The target was a SnoaL-like domain-containing protein from Actinomycetes.

Target sequence: MKPTNEDTVEISRALALWAHIMDDHELDRLGECLTEDAVWDGSVFGGDPVVGLDAIAAFMNAPGHAKAHHTTNIVVSEGPGDEARARSKGLSLLEGGTVASVVYADDLRRTDDGWRISRRVIHLTWPHRF

Starting nanobody (VHH), numbered sequentially along the chain: EVQLVESGGGVVQPGGSLRLSCAASGFTVSKNTMYWYRQAAGIERELIASIEPYGYIRYVDSVKGRFTISRDNSENTMYLQMNSLRAEDTGLYYCARLGPEDGFPGFDYARYKLYWGQGTLVTVSS

Computed backbone of the complex, before any changes:
């Protein structure tokens, strides 16, 4: 569906909220930005996608994540059916002052309580430069 | 143990072709992001091509249209077909896997690193 300007603002908020929830360790709030059946797909790094809110929360609670996550360069677009899409940059501040950048390719679904991310696929920037 | 072994390098005339192989053990090529790099004498390693698990392929401009990355899941091997070779293609060619640092499960790039093969030498000379 083609998102309205109001949809675009709400979707952008959902993407930003995920980063705040992660950094502030408010993982019980993930349902405010993700669907219950959400998929985090970091297979670019190897391994299988992480499926469901509880599994994603457990994954995010593991040690070794970035100190701060920033979602930037958000472009919201039409998705299939009742869905929308968003493409953004994940800019992460790491231990020791290193900065990492990835691309988020997100699917969003409209729920009764607003837009929620149903799928995030991670891509690397091309070519890899830091 | 994770291992990457390159082969297929050699001496070739300008305009010629070579096919490089990267045989993998300890992981599945089709489930990992894989790269080809090259290094000319006195220069830093240069990324030339990548393939992601879902088949997304990228090339740098200097090799685009001349080089083709591929993989064979039955042999757990990645390939680099190099056509229309030039003197400036001379160098040591490495395959690499993007993987987690020291068992870190990670979901952002900084906790991942490249694991390298030993390299295979390509010499393009008349």
């Amino acid at each position: 569906m083609k998102p309205t300007n109001e949809d675009t603002v709400e979707i952008s908020r959902a993407l930003a909220l995920w980063a705040h929830i992660m950094d502030d360790h408010e993982l019980d709030r993930l349902g405010e930005c993700l669907t219950e059946d959400a998929v985090w797909d970091g297979s670019v790094f190897g391994g299988d996608p992480v499926v469901g809110l509880d599994a994603i929360a457990a994954f995010m609670n593991a040690p070794g994540h970035a100190k701060a996550h920033h979602t930037t360069n958000i472009v919201v677009s039409e998705g299939p059916g009742d869905e929308a899409r968003a493409r953004s940059k994940g800019l992460s501040l790491l231990e020791g002052g290193t900065v990492a950048s990835v691309v988020y390719a997100d699917d969003l679904r409209r729920t009764d309580d607003g837009w929620r991310i149903s799928r995030r696929v991670i891509h690397l920037t091309w070519p890899h430069r830091f | 143990e994770v291992q990457l072994v390159e082969s297929g390098g050699g001496v070739v005339q300008p305009g010629g072709s070579l096919r490089l192989s990267c045989a993998a053990s300890g992981f599945t090529v089709s489930k990992n992001t894989m790269y080809w790099y090259r290094q000319a004498a006195g220069i830093e390693r240069e990324l030339i091509a990548s393939i992601e698990p879902y088949g997304y392929i990228r090339y740098v401009d200097s090799v685009k249209g001349r080089f083709t990355i591929s993989r064979d899941n039955s042999e757990n091997t990645m390939y680099l077909q190099m056509n229309s070779l030039r003197a400036e293609d001379t160098g040591l060619y490495y395959c690499a896997r993007l993987g987690p640092e020291d068992g870190f499960p990670g979901f952002d790039y900084a906790r991942y690193k490249l694991y390298w093969g030993q390299g295979t030498l390509v010499t393009v000379s008349s």

All structures, and all verdicts on whether a mutation strengthened, weakened or preserved binding, were computed rather than measured.

## Mutant 1: Y54R

With Y54R in place, predicted binding stayed level with that of the starting design, which served as the reference. In CDR2, Tyr54 had rested against the target's Val121 and His123, with hydrogen bonds to His123 and the Ile122 backbone. Arginine kept the Val121 contact and formed a salt bridge with target Asp41, but also came near the like charge of target Arg119. Elsewhere, binder Arg58 approached target Arg87, and binder Tyr109 exchanged target Phe45 for His65 and Ala66. The salt bridge may have been offset by repulsion and lost hydrogen bonds, and the mutation was not kept.

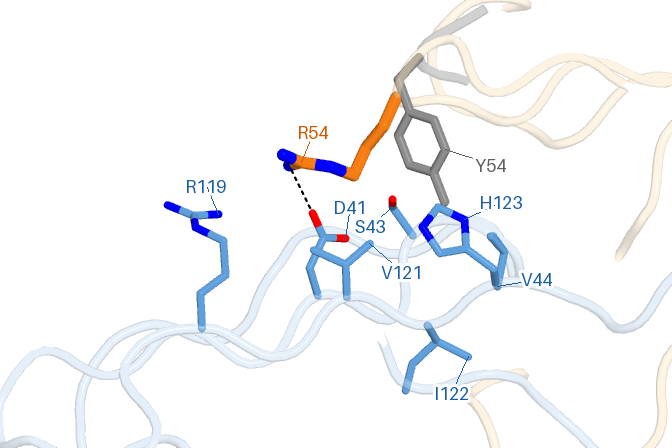
Y54R, with the old side chain in gray, the new one in orange and target residues, including Asp41, Arg119, Val121 and His123, in blue. Each close-up shows one of several predicted models, with close polar atoms joined by dashes; the discussion ignores those that don't recur across predictions.

## Mutant 2: G99S

The G99S mutant was predicted to bind as tightly as the reference. Neither glycine nor serine at this CDR3 position made a persistent contact with the target. The loop apparently had room for a small polar side chain but gained nothing from it, and Gly99 was retained.

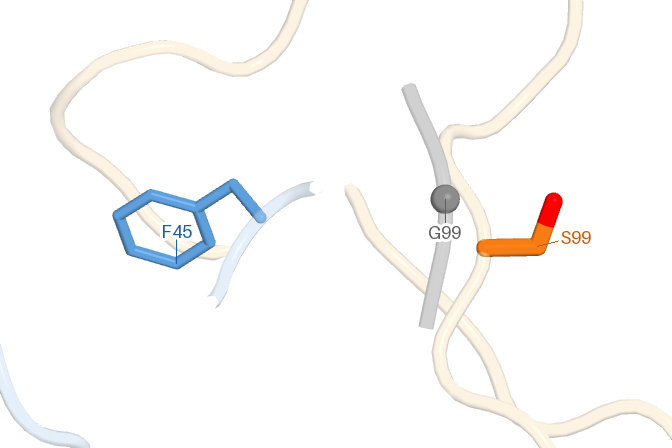
G99S, shown with target Phe45.

## Mutant 3: Y109G

Scoring Y109G suggested unchanged binding to the target. The ring of Tyr109, in CDR3, had lain against the target's Phe45, Ala100 and Leu124, whereas glycine only grazed Phe45. Other binder residues gained contacts: Thr33 met target Leu124, Tyr54 hydrogen-bonded to target Asp41, and Arg58 to the backbone of target Thr125. Binder Leu47 lost its contact with target Pro127. The gains may have compensated for the missing ring, but with no net advantage the reference kept its tyrosine.

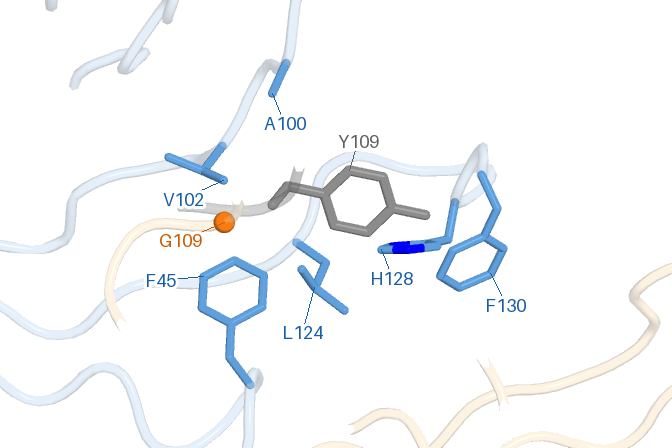
Y109G, shown with target residues including Phe45, Ala100, Val102 and Leu124.

## Mutant 4: Y109D

With Y109D in place, predicted binding fell. The mutant could not be placed reliably on the target, so its contacts were unknown. Since glycine had been tolerated here, loss of the ring alone was an unlikely cause. More plausibly, a carboxylate, which is costly to strip of water, was ill suited to the nonpolar patch formed by the target's Phe45, Ala100 and Leu124. The mutation was discarded.

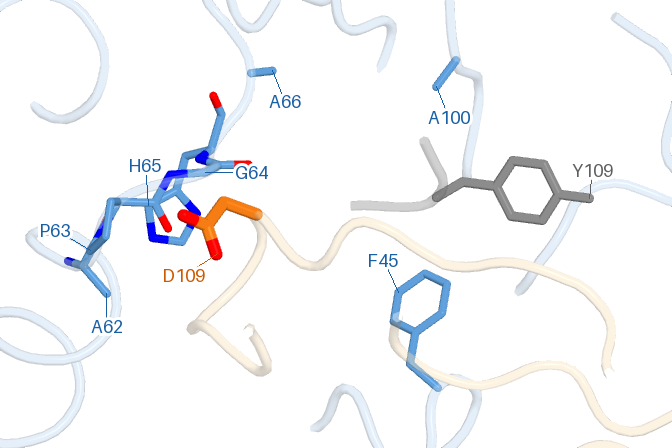
Y109D laid onto the reference pose, with target residues including Phe45, His65, Ala66 and Ala100.

## Mutant 5: Y109W

Evaluation of Y109W gave a binder expected to hold the target about as tightly as the reference. Tryptophan preserved the contacts with target Phe45 and Ala100, and reached Ser92, Leu94 and Val102 in place of Leu124. The neighboring binder residue, Asp108, gained a main-chain hydrogen bond with the backbone of target Gly64. The site thus accepted a larger aromatic group, although the wider contact brought no evident benefit. Tyr109 stayed.

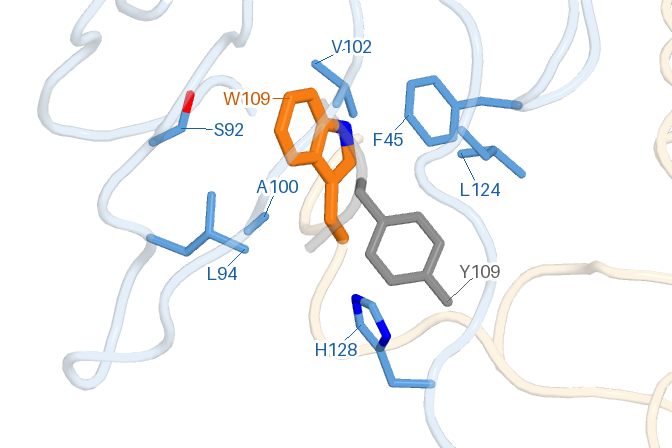
Y109W, shown with target residues including Phe45, Ser92, Leu94, Ala100 and Val102.

## Mutant 6: R111T

Scoring R111T suggested poorer binding. Arg111, in CDR3, had made only a glancing contact with target Glu95, and the threonine mutant yielded no dependable model of the complex. So marginal a contact did not explain the loss. Longer-range attraction to the glutamate may have mattered, or the β-branched threonine may have altered the shape of the loop. Arg111 was retained.

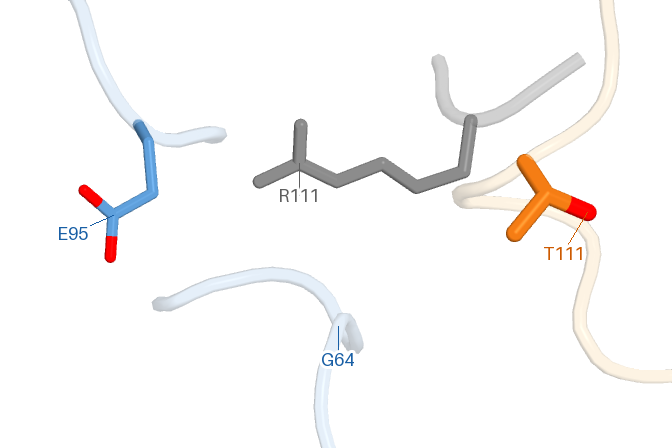
R111T laid onto the reference pose, with target Gly64 and Glu95.

## Mutant 7: F107N

With F107N in place, predicted binding rose. Phe107, in CDR3, had sat against the rings of the target's Trp40, Phe59 and His65. Asparagine remained against Phe59, added contact with target Gly42 and hydrogen-bonded to the backbone of target Gly42 and Asp48, while its own main chain bonded to that of target Gly46. Binder Tyr54 and Asp108 gained hydrogen bonds to target Asp41 and His65, respectively. Binder Thr33 met target Leu124, and binder Leu47 parted from target Pro127.

A glycine-rich loop such as this one on the target leaves its peptide groups accessible. A short amide can pair with them as a phenyl ring cannot, which probably contributed to the gain. The F107N mutant became the reference.

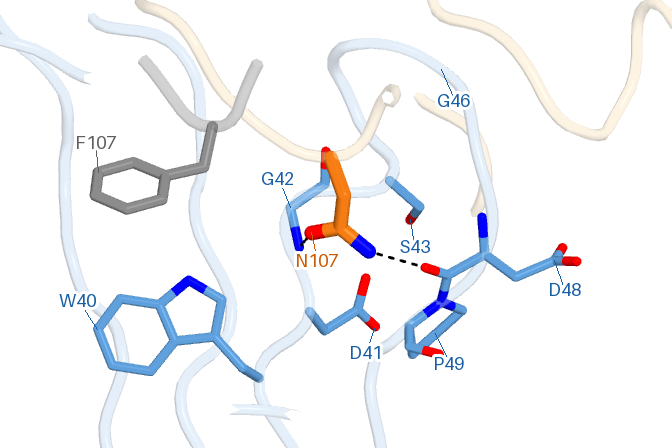
F107N, with the previous binder laid onto the new pose and target residues including Trp40, Gly42, Gly46 and Asp48.

## Mutant 8: Y112F

The Y112F mutant was predicted to bind more loosely than the new reference. Tyr112, in CDR3, had contacted the target's Phe45 and Phe130, and without the hydroxyl only Phe45 remained. Binder Tyr56 gained contact with target His123, but binder Thr33 lost its packing against target Leu124, binder Glu52 its hydrogen bond to the Leu124 backbone, and binder Tyr54 its hydrogen bond to target Asp41. These scattered losses suggested that the hydroxyl helped to seat the binder, although it had no hydrogen bond to the target in the reference model. Tyr112 was kept.

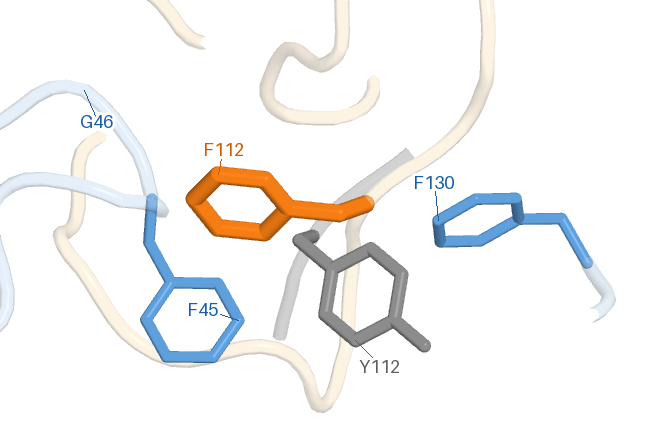
Y112F, shown with target Phe45, Gly46 and Phe130.

## Mutant 9: Y35K

Scoring Y35K suggested better binding to the target. Tyr35, in CDR1, had hydrogen-bonded to target His128 and lain against both His128 and Phe130. Lysine only brushed those residues and target Leu124, so the direct contacts did not account for the improvement. One possibility was that a slimmer, more flexible side chain gave the target's C-terminal segment room to settle. Y35K was carried forward with F107N.

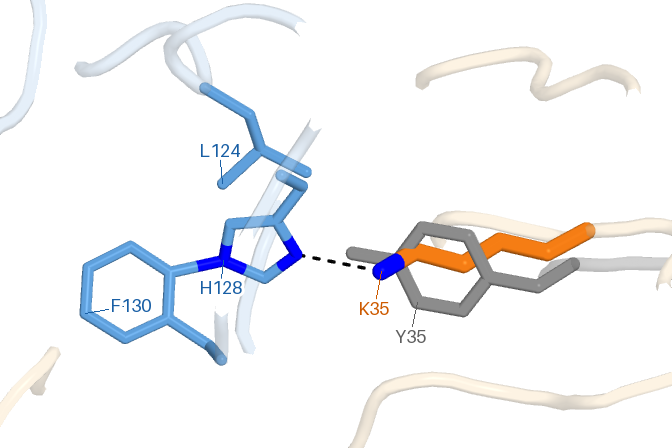
Y35K, shown with target Leu124, His128 and Phe130.

## Mutant 10: D108E

With D108E in place, predicted binding fell sharply. In the model of the current reference, Asp108 of CDR3 had only light contact with the target's Gly42, Phe45 and Phe59. Glutamate settled against target His65, while the salt bridge between binder Lys31 and target Asp48 disappeared. Because the charge was conserved, the penalty probably arose from geometry: an extra methylene beside binder Asn107 may have shifted the fit against the target's glycine-rich loop. The mutation was rejected.

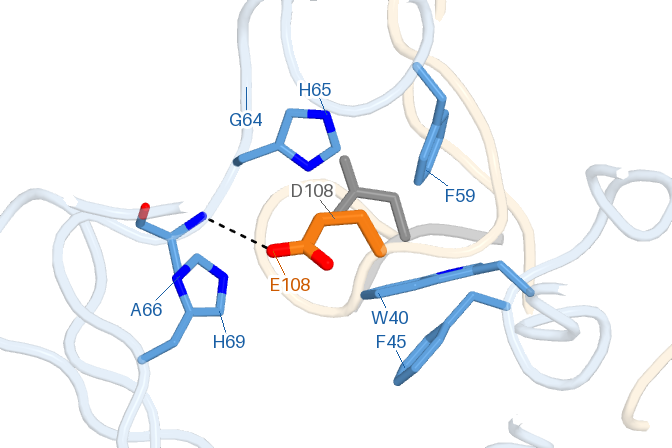
D108E, shown with target residues including Trp40, Phe45, Phe59 and His65.

## Mutant 11: R58G

Evaluation of R58G gave a binder expected to hold the target more tightly than the reference. Arg58, in CDR2, had leaned on target Trp126, whereas glycine made only faint contact with target Phe130. Target Arg129 now formed a salt bridge with binder Glu52 and lay against binder Tyr56. Glu52 gave up a hydrogen bond to target His123, and binder Tyr109 traded target Leu94 for Tyr104.

The benefit therefore appeared indirect. Removing a long, positively charged side chain may have let the target's own arginine approach CDR2. R58G joined F107N and Y35K in the reference.

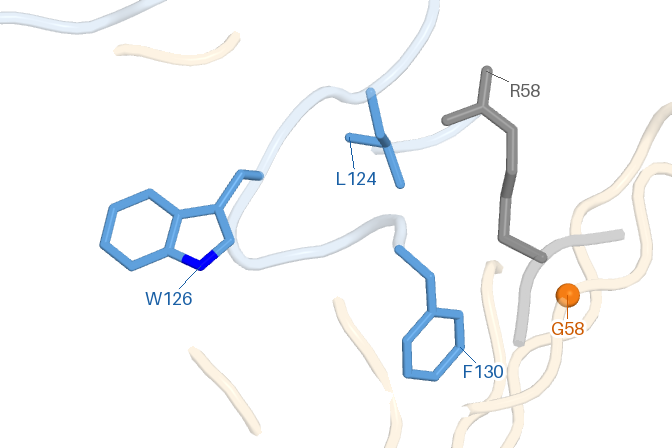
R58G, shown with target Leu124, Trp126 and Phe130.

## Mutant 12: L98E

Scoring L98E suggested much poorer binding. Leu98, near the start of CDR3, had nestled among the target's Phe45, Leu124 and His128. No trustworthy arrangement emerged for the mutant, but in the reference geometry glutamate would have put a charge into largely nonpolar surroundings. Lost hydrophobic packing and the cost of burying a carboxylate could both have contributed. Leu98 was retained.

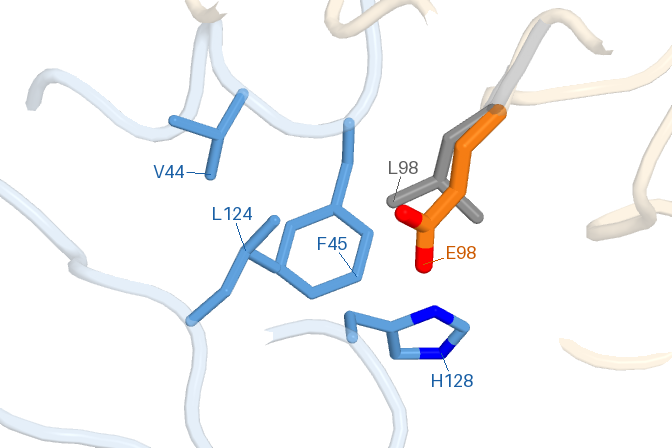
L98E laid onto the reference pose, with target Val44, Phe45, Leu124 and His128.

## Mutant 13: N107F

With the reversion N107F in place, predicted binding dropped. In the reference, Asn107 had hydrogen-bonded to the backbone of the target's Gly42, Ser43 and Asp48, and through its own main chain to target Trp40 and Gly46. Phenylalanine packed against the target's Trp40, Gly42, Val50 and Phe59 but made none of those bonds. Binder Ala110 gained contact with target Ala66, and binder Tyr109 lost target Ile122. Asparagine was thus still preferred with Y35K and R58G present, supporting the inference that hydrogen bonding suited this site better than aromatic bulk. Asn107 stayed.

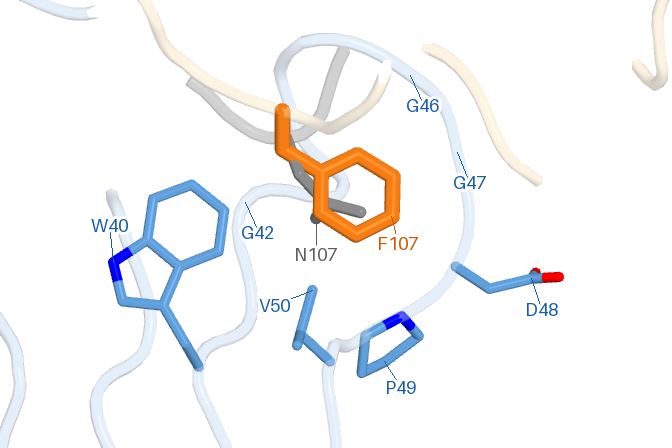
N107F, shown with target residues including Trp40, Gly42, Gly46, Asp48 and Val50.

## Mutant 14: P105M

The P105M mutant was predicted to be as tight a binder as the reference. Proline and methionine at this CDR3 position both rested on target Phe59, and no contacts changed elsewhere. Either nonpolar side chain seemed adequate, with no apparent need for the rigidity of proline. The reference was left unchanged.

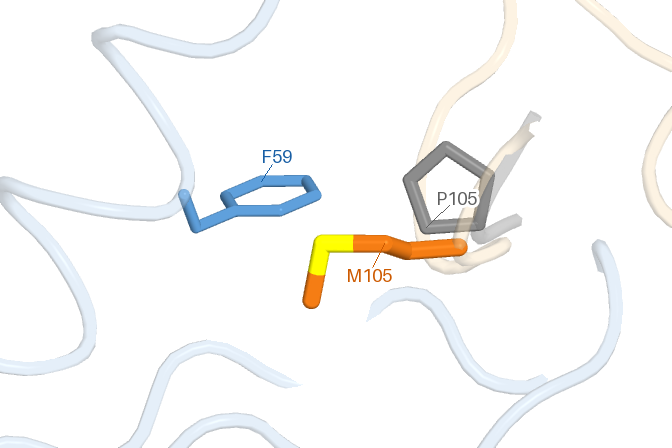
P105M, shown with target Phe59.

## Mutant 15: E52Y

Scoring E52Y suggested far weaker binding to the target. Glu52, in CDR2, had lain against the target's Val44 and Leu124 while forming the salt bridge with Arg129. The bound position of the mutant was too uncertain to interpret. Tyrosine necessarily removed the charge pairing, and its ring may also have been too bulky for the space, but these effects could not be separated. Glu52 was kept.

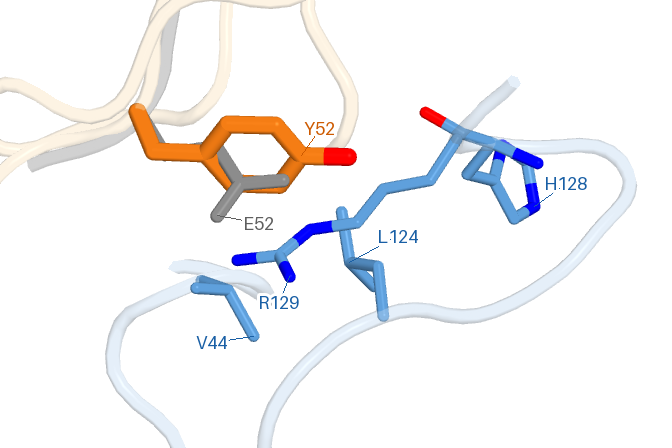
E52Y laid onto the reference pose, with target Val44, Leu124, His128 and Arg129.

## Final design and target preferences

The best design combined Y35K, R58G and F107N. It was predicted to bind far better than the starting nanobody, and its interface was modelled with confidence.

Final sequence: EVQLVESGGGVVQPGGSLRLSCAASGFTVSKNTMKWYRQAAGIERELIASIEPYGYIGYVDSVKGRFTISRDNSENTMYLQMNSLRAEDTGLYYCARLGPEDGFPGNDYARYKLYWGQGTLVTVSS

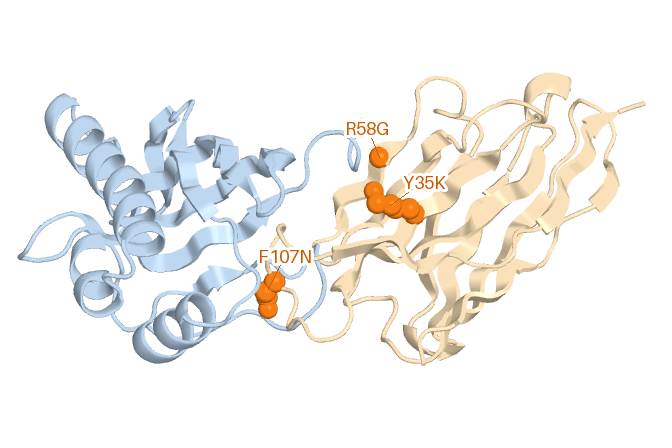
The final complex, with the target in pale blue, the binder in pale orange and the side chains that differ from the start as orange spheres.

The predictions favored a binder that met the target's glycine-rich loop with polar groups. The clearest case was binder position 107, where asparagine bonded to the loop backbone and outperformed phenylalanine in both backgrounds tested. In the final model, binder Thr33 also bonded to the backbone of target Val44, and binder Lys31 paired with target Asp48. At binder position 108, which bonded to target His65 in that model, aspartate was strongly preferred to the longer glutamate.

Around target Phe45, the predictions favored uncharged side chains: leucine at binder position 98, and tyrosine over phenylalanine at 112, where the final model showed a hydrogen bond to target His128. Facing the target's C-terminal segment, they favored glutamate at binder position 52 to pair with target Arg129, and glycine over arginine at 58. Lysine was preferred to tyrosine at binder position 35 and, in the final model, bonded to the backbone of target His128.

Binder positions 54, 99 and 105 tolerated the substitutions tried, and 109 accepted either glycine or tryptophan in the starting design, so added contact alone was a poor guide to predicted binding. The changes to avoid, on these predictions, were an acidic side chain at 98 or 109, tyrosine at 52, glutamate at 108, phenylalanine at 107 or 112, and threonine in place of the binder's Arg111.